# Reading a minibinder's interface with YjaB

The target is YjaB, a putative bacterial N-acetyltransferase. Its site combines a helical surface with neighbouring loops.

Target sequence: MNPISIRIASKNDANDIAGLVDRLLREIMEAIGINAFNSNAVAMTEQLMRSIPDQDHFILIAETEDKAIGFAALSPAFSLYAGGYFGLVTELFVAPGHRSAGVGKQLIEHCLTLAASKNWSQLEVTTPPLPQFDRTLKFYQSNGFAITGGRKLKCPTAPRKL

Starting 81-residue minibinder: SDDDDDDESDEEFEKRRQRAKLAIEIVFEYGNPSLSVLKIILQVIRRLRRKGDIEEAEEIQQQLDELKVYHSDEELEEVLN

Predicted complex (target, then binder):
């Protein structure tokens, strides 16, 4: 079995990360049977990678034989009542052909190592609220995450009319 | 009449309704809904209204209205009207 390496992505990885994001969105759309997302996600991801904030935002890339096979996105958050900084795992994806090889676990372990090096108190993640992603919940639980409750609410911000 | 809705059985509609509700949850989580998913959501709302399921139709209409902010008024007019 070829070794898996995990490293912090740079702007030079934008094309490979955009390819993985495209595969993630396609997998979701196939699972729900609806073409739910805008078709420009690849170009948008490449642009966002070049403008990623310069502190404490990390994209981890997993590679085998110099091929990108997974990624995780980690962002800082701050809470006065939770004792300061903590980390948000905002995305985690492993290509379907590599899911039995522990790539997801290694990505999470690297996120935990980064968070510890920053003295962040914990990592948080939100799983999709879909039954077909129950394996994703079990995956996180097997890696030390616990359900703590609460609801995530979102509101779009203005302006949208440029 | 809308061609996509003609002769659709209640069972076929229920499948389409469940997929639309799933898609709504997904695009609220990930953002960036396509115009085609907004059109599908509107078709479900219209069928629910025709069936007299007004409370559910209005709940889904509120969700559609929140998702419209991702597109220009011109794009929405072309697809949803």
């Amino acid at each position: 079995m070829n070794p898996i390496s995990i490293r912090i992505a740079s702007k030079n990885d934008a094309n490979d990360i955009a390819g993985l994001v495209d595969r993630l969105l396609r997998e979701i759309m196939e699972a729900i049977g609806i073409n739910a997302f805008n078709s420009n996600a690849v170009a948008m991801t490449e642009q966002l990678m070049r403008s990623i904030p310069d502190q404490d935002h990390f994209i981890l890339i997993a590679e085998t034989e110099d091929k990108a096979i997974g990624f995780a996105a980690l962002s800082p958050a701050f809470s006065l009542y939770a004792g300061g900084y903590f980390g948000l795992v905002t995305e985690l994806f492993v290509a379907p052909g590599h899911r039995s090889a522990g790539v997801g676990k290694q990505l999470i372990e690297h996120c935990l190592t980064l968070a510890a090096s920053k003295n962040w108190s914990q990592l948080e993640v939100t799983t999709p609220p879909l039954p077909q992603f129950d394996r994703t919940l079990k995956f996180y639980q097997s890696n030390g995450f616990a359900i703590t409750g609460g609801r995530k609410l979102k509101c779009p911000t203005a302006p949208r009319k440029l | 009449s809308d061609d996509d809705d003609d002769d659709e059985s209640d069972e076929e509609f229920e499948k389409r309704r469940q997929r639309a509700k799933l898609a709504i949850e997904i695009v609220f989580e990930y953002g960036n809904p396509s115009l085609s998913v907004l059109k599908i959501i509107l078709q479900v709302i219209r069928r629910l209204r025709r069936k007299g399921d007004i409370e559910e139709a209005e709940e889904i209409q509120q969700q559609l209205d929140e998702l419209k902010v991702y597109h220009s008024d011109e794009e929405l007019e072309e697809v949803l009207n």

All structures and binding effects here are computed, so however reasonable they look, none has been measured. Mutations are always in the binder, and each round is compared with the current lead, the best design so far.

## Helix 1 and its surroundings

Round 1. Y30 rests against target I28 and F37, while A20 grazes target I34. What does A20V+Y30M do?

Prediction: Predicted binding is stronger, and this becomes the current lead. Both positions keep their partners, and binder E29 gains contact with target T126. Flexible methionine may fit the hydrophobic patch better, though either mutation could be responsible.

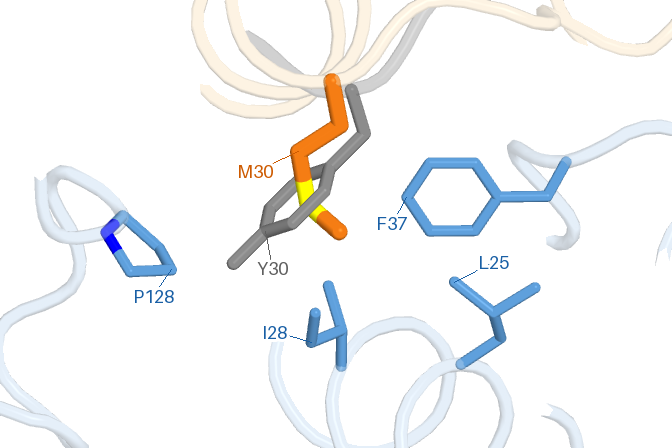
Y30M beside target I28 and F37, with the old side chain gray, the new one orange and target residues blue. Only one of the repeated predictions is pictured each time, with dashes for its possible hydrogen bonds; the text follows the consensus of the predictions, so the two can differ.

Round 2. E25 touches target P129, and V69 meets target P156 and A158. How does E25F+V69I fare?

Prediction: Predicted affinity is lower. F25 keeps its partner, I69 trades target A158 for R160, and binder E29 leaves target T126. These contacts offer no clear explanation.

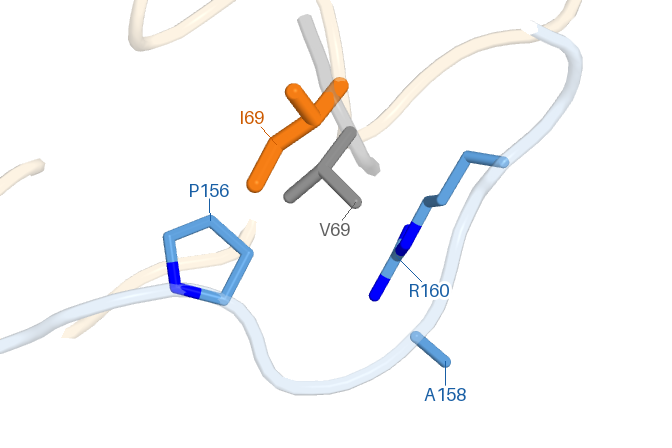
V69I with target P156, A158 and R160.

Round 3. V20 grazes target I34, while loop residue N32 lies against target N38, their backbones hydrogen-bonded. What follows from V20A+N32S?

Prediction: The pair is predicted to weaken binding. S32 keeps the backbone bond but loses the packing, and binder E29 leaves target T126. Either smaller side chain might be the cause.

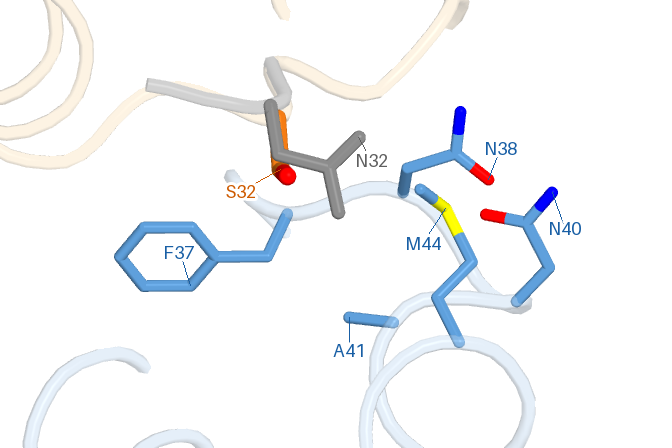
N32S near target N38 and N40.

Round 4. V27 touches target A36, N32 pairs with target N38, and S34 bonds to the target backbone at N35 and A36. What about V27P+N32I+S34F?

Prediction: This variant is far less likely to bind, by the model, and cannot be placed reliably. Proline may distort helix 1, and phenylalanine lacks serine's hydrogen-bonding hydroxyl.

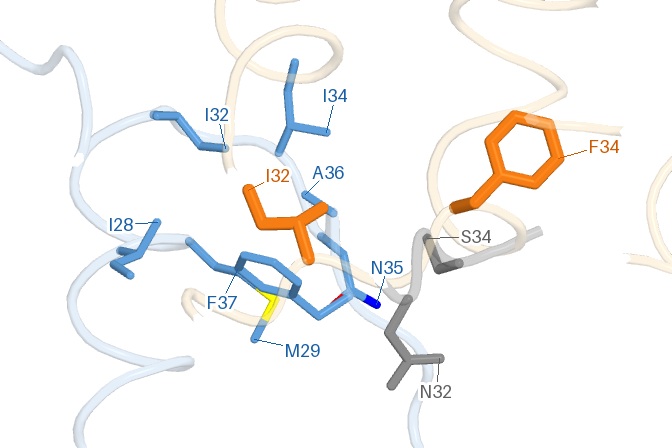
N32I+S34F laid onto the earlier design's pose, near target N35, A36 and F37.

Round 5. E29 forms a salt bridge with target K152, M30 meets target I28 and F37, and V69 touches target P156 and A158. What does E29N+M30F+V69M change?

Prediction: Predicted binding is weaker. F30 keeps both partners, M69 loses target A158, and N29 loses target T126 and the salt bridge. The missing charge is a plausible cause.

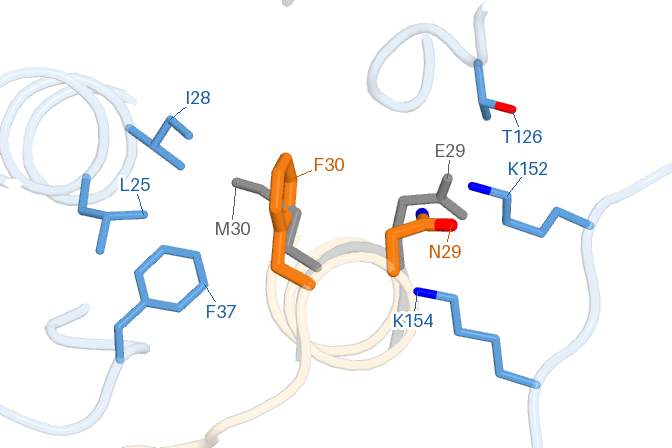
E29N+M30F with target I28, F37, K152 and K154.

Round 6. R19 brushes target I32, G33 and I34, V27 sits against target A36, and F28's backbone bonds to target K154. How does R19A+V27T+F28L compare?

Prediction: Predicted affinity is much lower, with no dependable pose. Polar threonine may suit the nonpolar contact at 27 poorly, but the three effects cannot be separated.

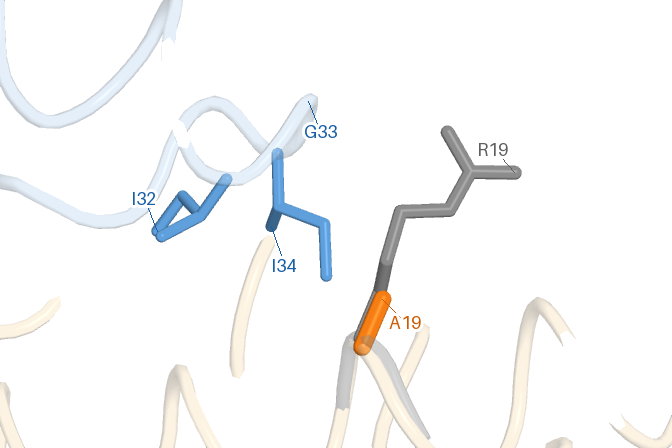
R19A superimposed on the earlier design's pose, beside target I32, G33 and I34.

## The target's hydrophobic patch and its rim

Round 7. I26 nestles among target I28, I32, F37, P129 and L130, while E25 touches target P129 and E29 pairs with target K152. What does E25D+I26T+E29D do?

Prediction: Predicted affinity is about the same, and the current lead stays. T26 retains only target I32, while D29 preserves the salt bridge. The contacts do not explain why losing so much packing is tolerated.

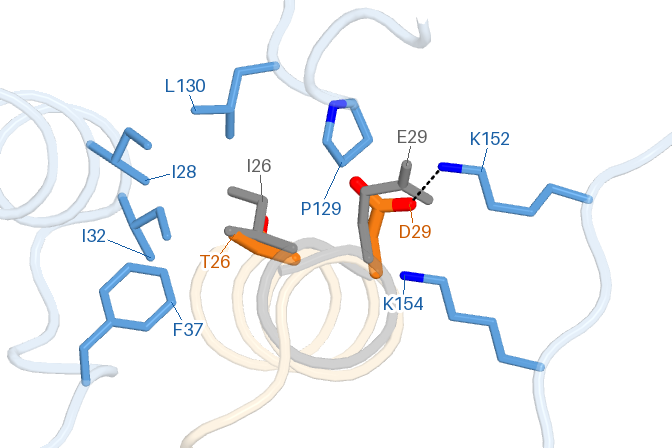
I26T+E29D with target I28, I32, F37 and K152.

Round 8. I26 occupies that same patch, and N32 pairs with the backbone of target N38. What happens with I26T+N32I?

Prediction: The variant is less likely to bind, by the model. T26 touches target I32 and F37, while the new isoleucine loses the backbone bond. Since round 7 tolerates I26T, N32I is the likelier cause.

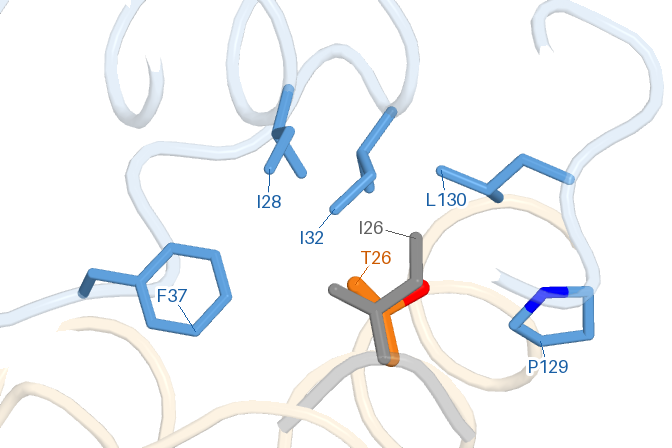
I26T among target I28, I32, F37, P129 and L130.

Round 9. S36 in helix 2 bonds to the backbone of target N35, and E66 in helix 3 touches target P156. What comes of S36E+E66M?

Prediction: The pair is predicted to strengthen binding and is carried forward. E36 both hydrogen-bonds to and lies against target N35, while M66 stays on target P156. Glutamate's reach may help, as may matching nonpolar methionine with proline.

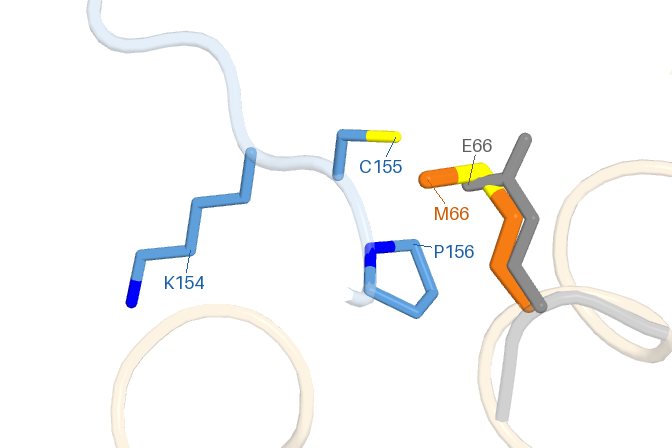
E66M beside target K154, C155 and P156.

Round 10. I26 contacts target I28, I32, F37 and L130, and N32 bonds to target N38 and N40. How does I26M+N32V fare?

Prediction: Predicted binding is weaker. M26 exchanges target I32 and F37 for P128, V32 loses the bond to target N40, and binder E29 loses its backbone bond to target K154. Given round 7, the lost bonds may matter more than the altered packing.

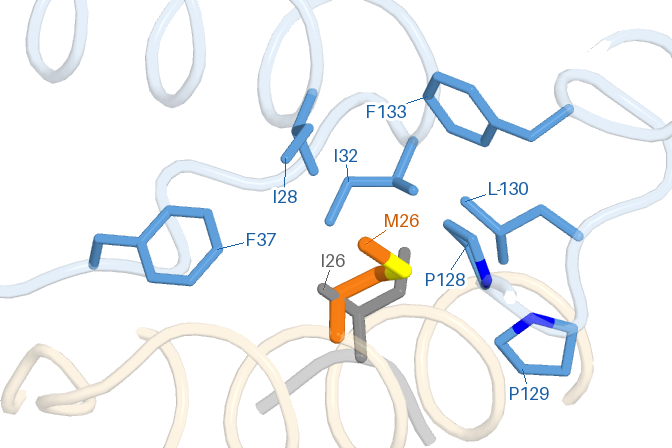
I26M with target I28, I32, F37, P128 and L130.

## Around target K152

Round 11. E29 touches target T126 and pairs with target K152, while H71 and L76 skim target R160. What does E29F+H71N+L76V do?

Prediction: Predicted affinity is lower. F29 spreads over target T126, T127 and P128, N71 bonds to target N38, and V76 has no lasting contact. The added packing probably cannot replace the lost salt bridge.

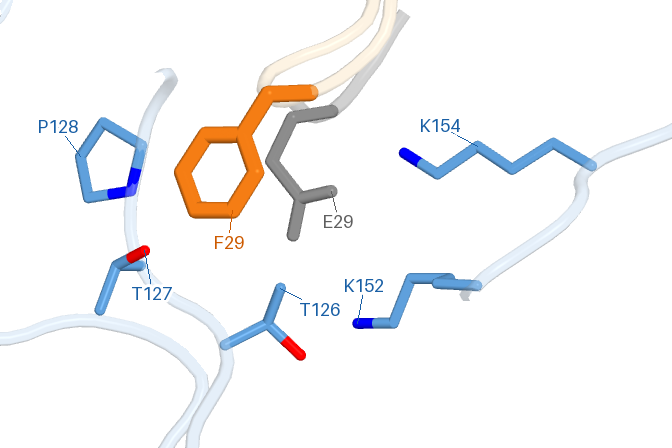
E29F with target T126, T127, P128 and K152.

Round 12. E29 pairs with target K152, and E36 engages target N35. What follows from E29L+E36S?

Prediction: These mutations are predicted to weaken binding. L29 touches target T126 and P128 but loses the bonds to target K152 and K154, while S36 returns to its earlier backbone contact. Both changes may contribute.

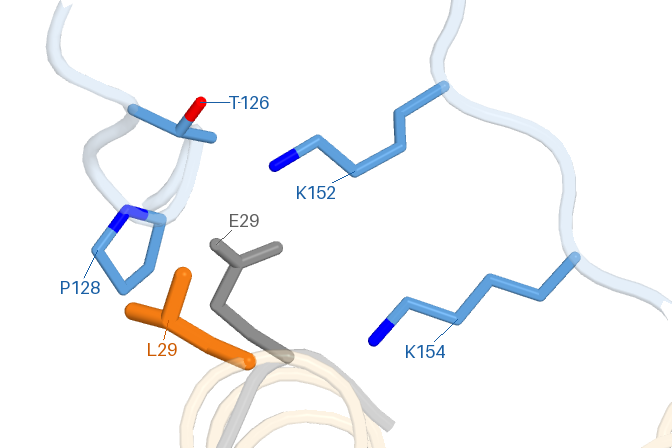
E29L near target T126, P128, K152 and K154.

## The target loops flanking helix 1

Round 13. V27 lies against target A36 and F37, and L76 in helix 4 grazes target R160. What about V27K+L76A?

Prediction: Predicted binding is far weaker, and no trustworthy pose emerges. Long, charged lysine probably fits this nonpolar spot badly, although L76A could also contribute.

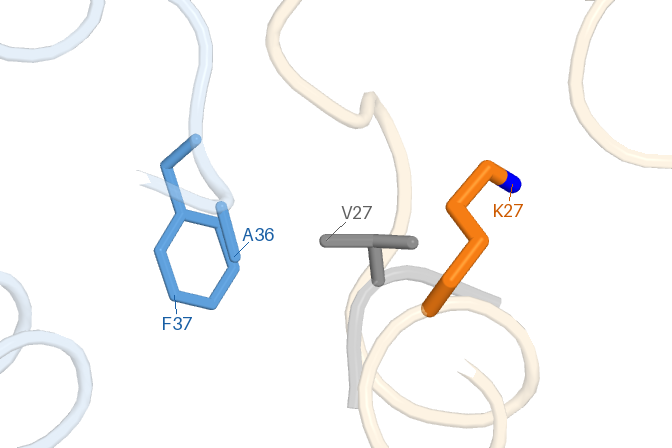
V27K overlaid on the earlier design's pose, beside target A36 and F37.

Round 14. R19 touches target I32, F28's backbone bonds to target K154, and I40 only brushes target I34. How does R19Q+F28L+I40L compare?

Prediction: Predicted affinity is higher, making this the current lead. Q19 hydrogen-bonds to the target backbone at I32 and G33, Q19 and L40 settle against target I34, and L28 keeps its bond. A closer fit around this loop may explain the gain.

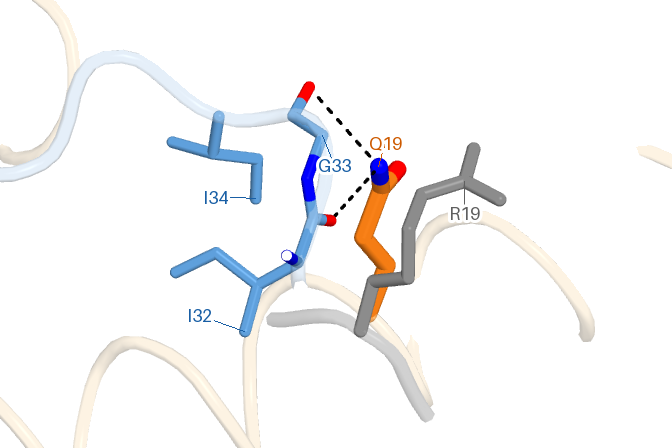
R19Q with target I32, G33 and I34.

Round 15. M30 contacts target I28, F37 and P128, and N32 bonds to target N38 and N40. What does M30G+N32V do?

Prediction: The design is much less likely to bind, by the model. G30 makes only glancing contacts, and V32 loses the bond to target N40. Glycine probably leaves a hydrophobic gap and may loosen the helix.

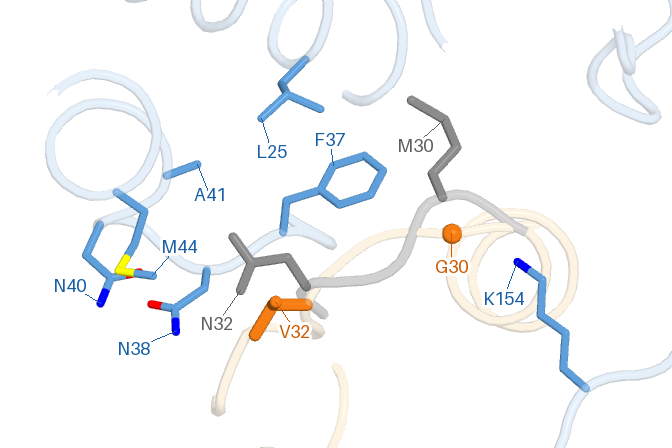
M30G+N32V near target F37, N38, N40 and K154.

Round 16. E25 touches target P129, while E29 meets target T126, P128 and K152. What comes of E25F+E29W?

Prediction: Predicted binding is weaker. The rings cover more of the target loop from T126 to L130, but the salt bridge disappears, as does binder N32's bond to target N40. Charge again seems more useful than bulk.

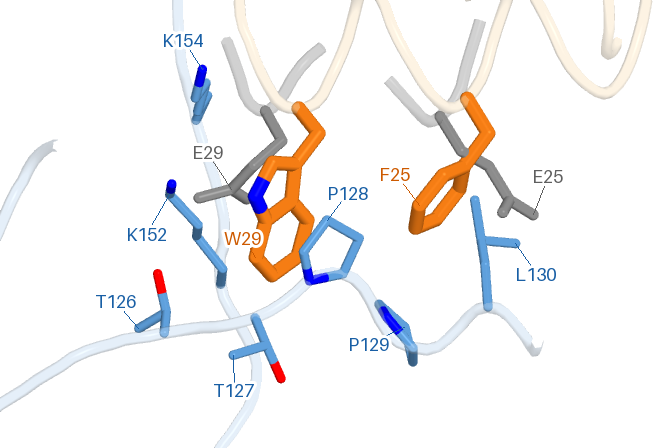
E25F+E29W with target T126, P128, P129 and K152.

## What the target wants from a binder

The best design comes from round 14 and carries R19Q+A20V+F28L+Y30M+S36E+I40L+E66M. Its predicted binding is far stronger than the starting design's, and its interface is modelled with confidence.

Final sequence: SDDDDDDESDEEFEKRRQQVKLAIEIVLEMGNPSLEVLKLILQVIRRLRRKGDIEEAEEIQQQLDMLKVYHSDEELEEVLN

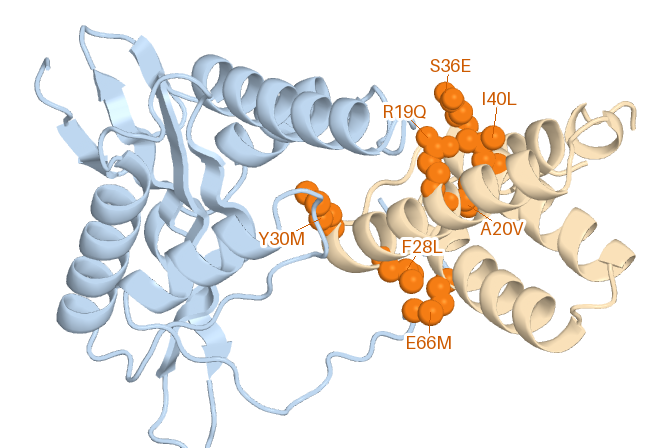
The final complex, with the target pale blue, the binder pale orange and side chains that differ from the start as orange spheres.

Because mutations come in groups, individual preferences are inferences. The predictions favor a nonpolar face on helix 1, with methionine at 30 against target I28 and F37, and valine at 27 against target A36. Binder I26 packs widely, though threonine can be tolerated. Position 29 is best kept acidic, to pair with target K152.

Along the target stretch from I32 to N40, the predictions favor hydrogen bonds from binder Q19, N32, S34 and E36, with binder V37 and L40 covering target I34. Binder M66 adds a nonpolar contact with target P156.

They argue against uncharged residues at 29, glycine at 30, replacing asparagine at 32, and proline, threonine or lysine at 27.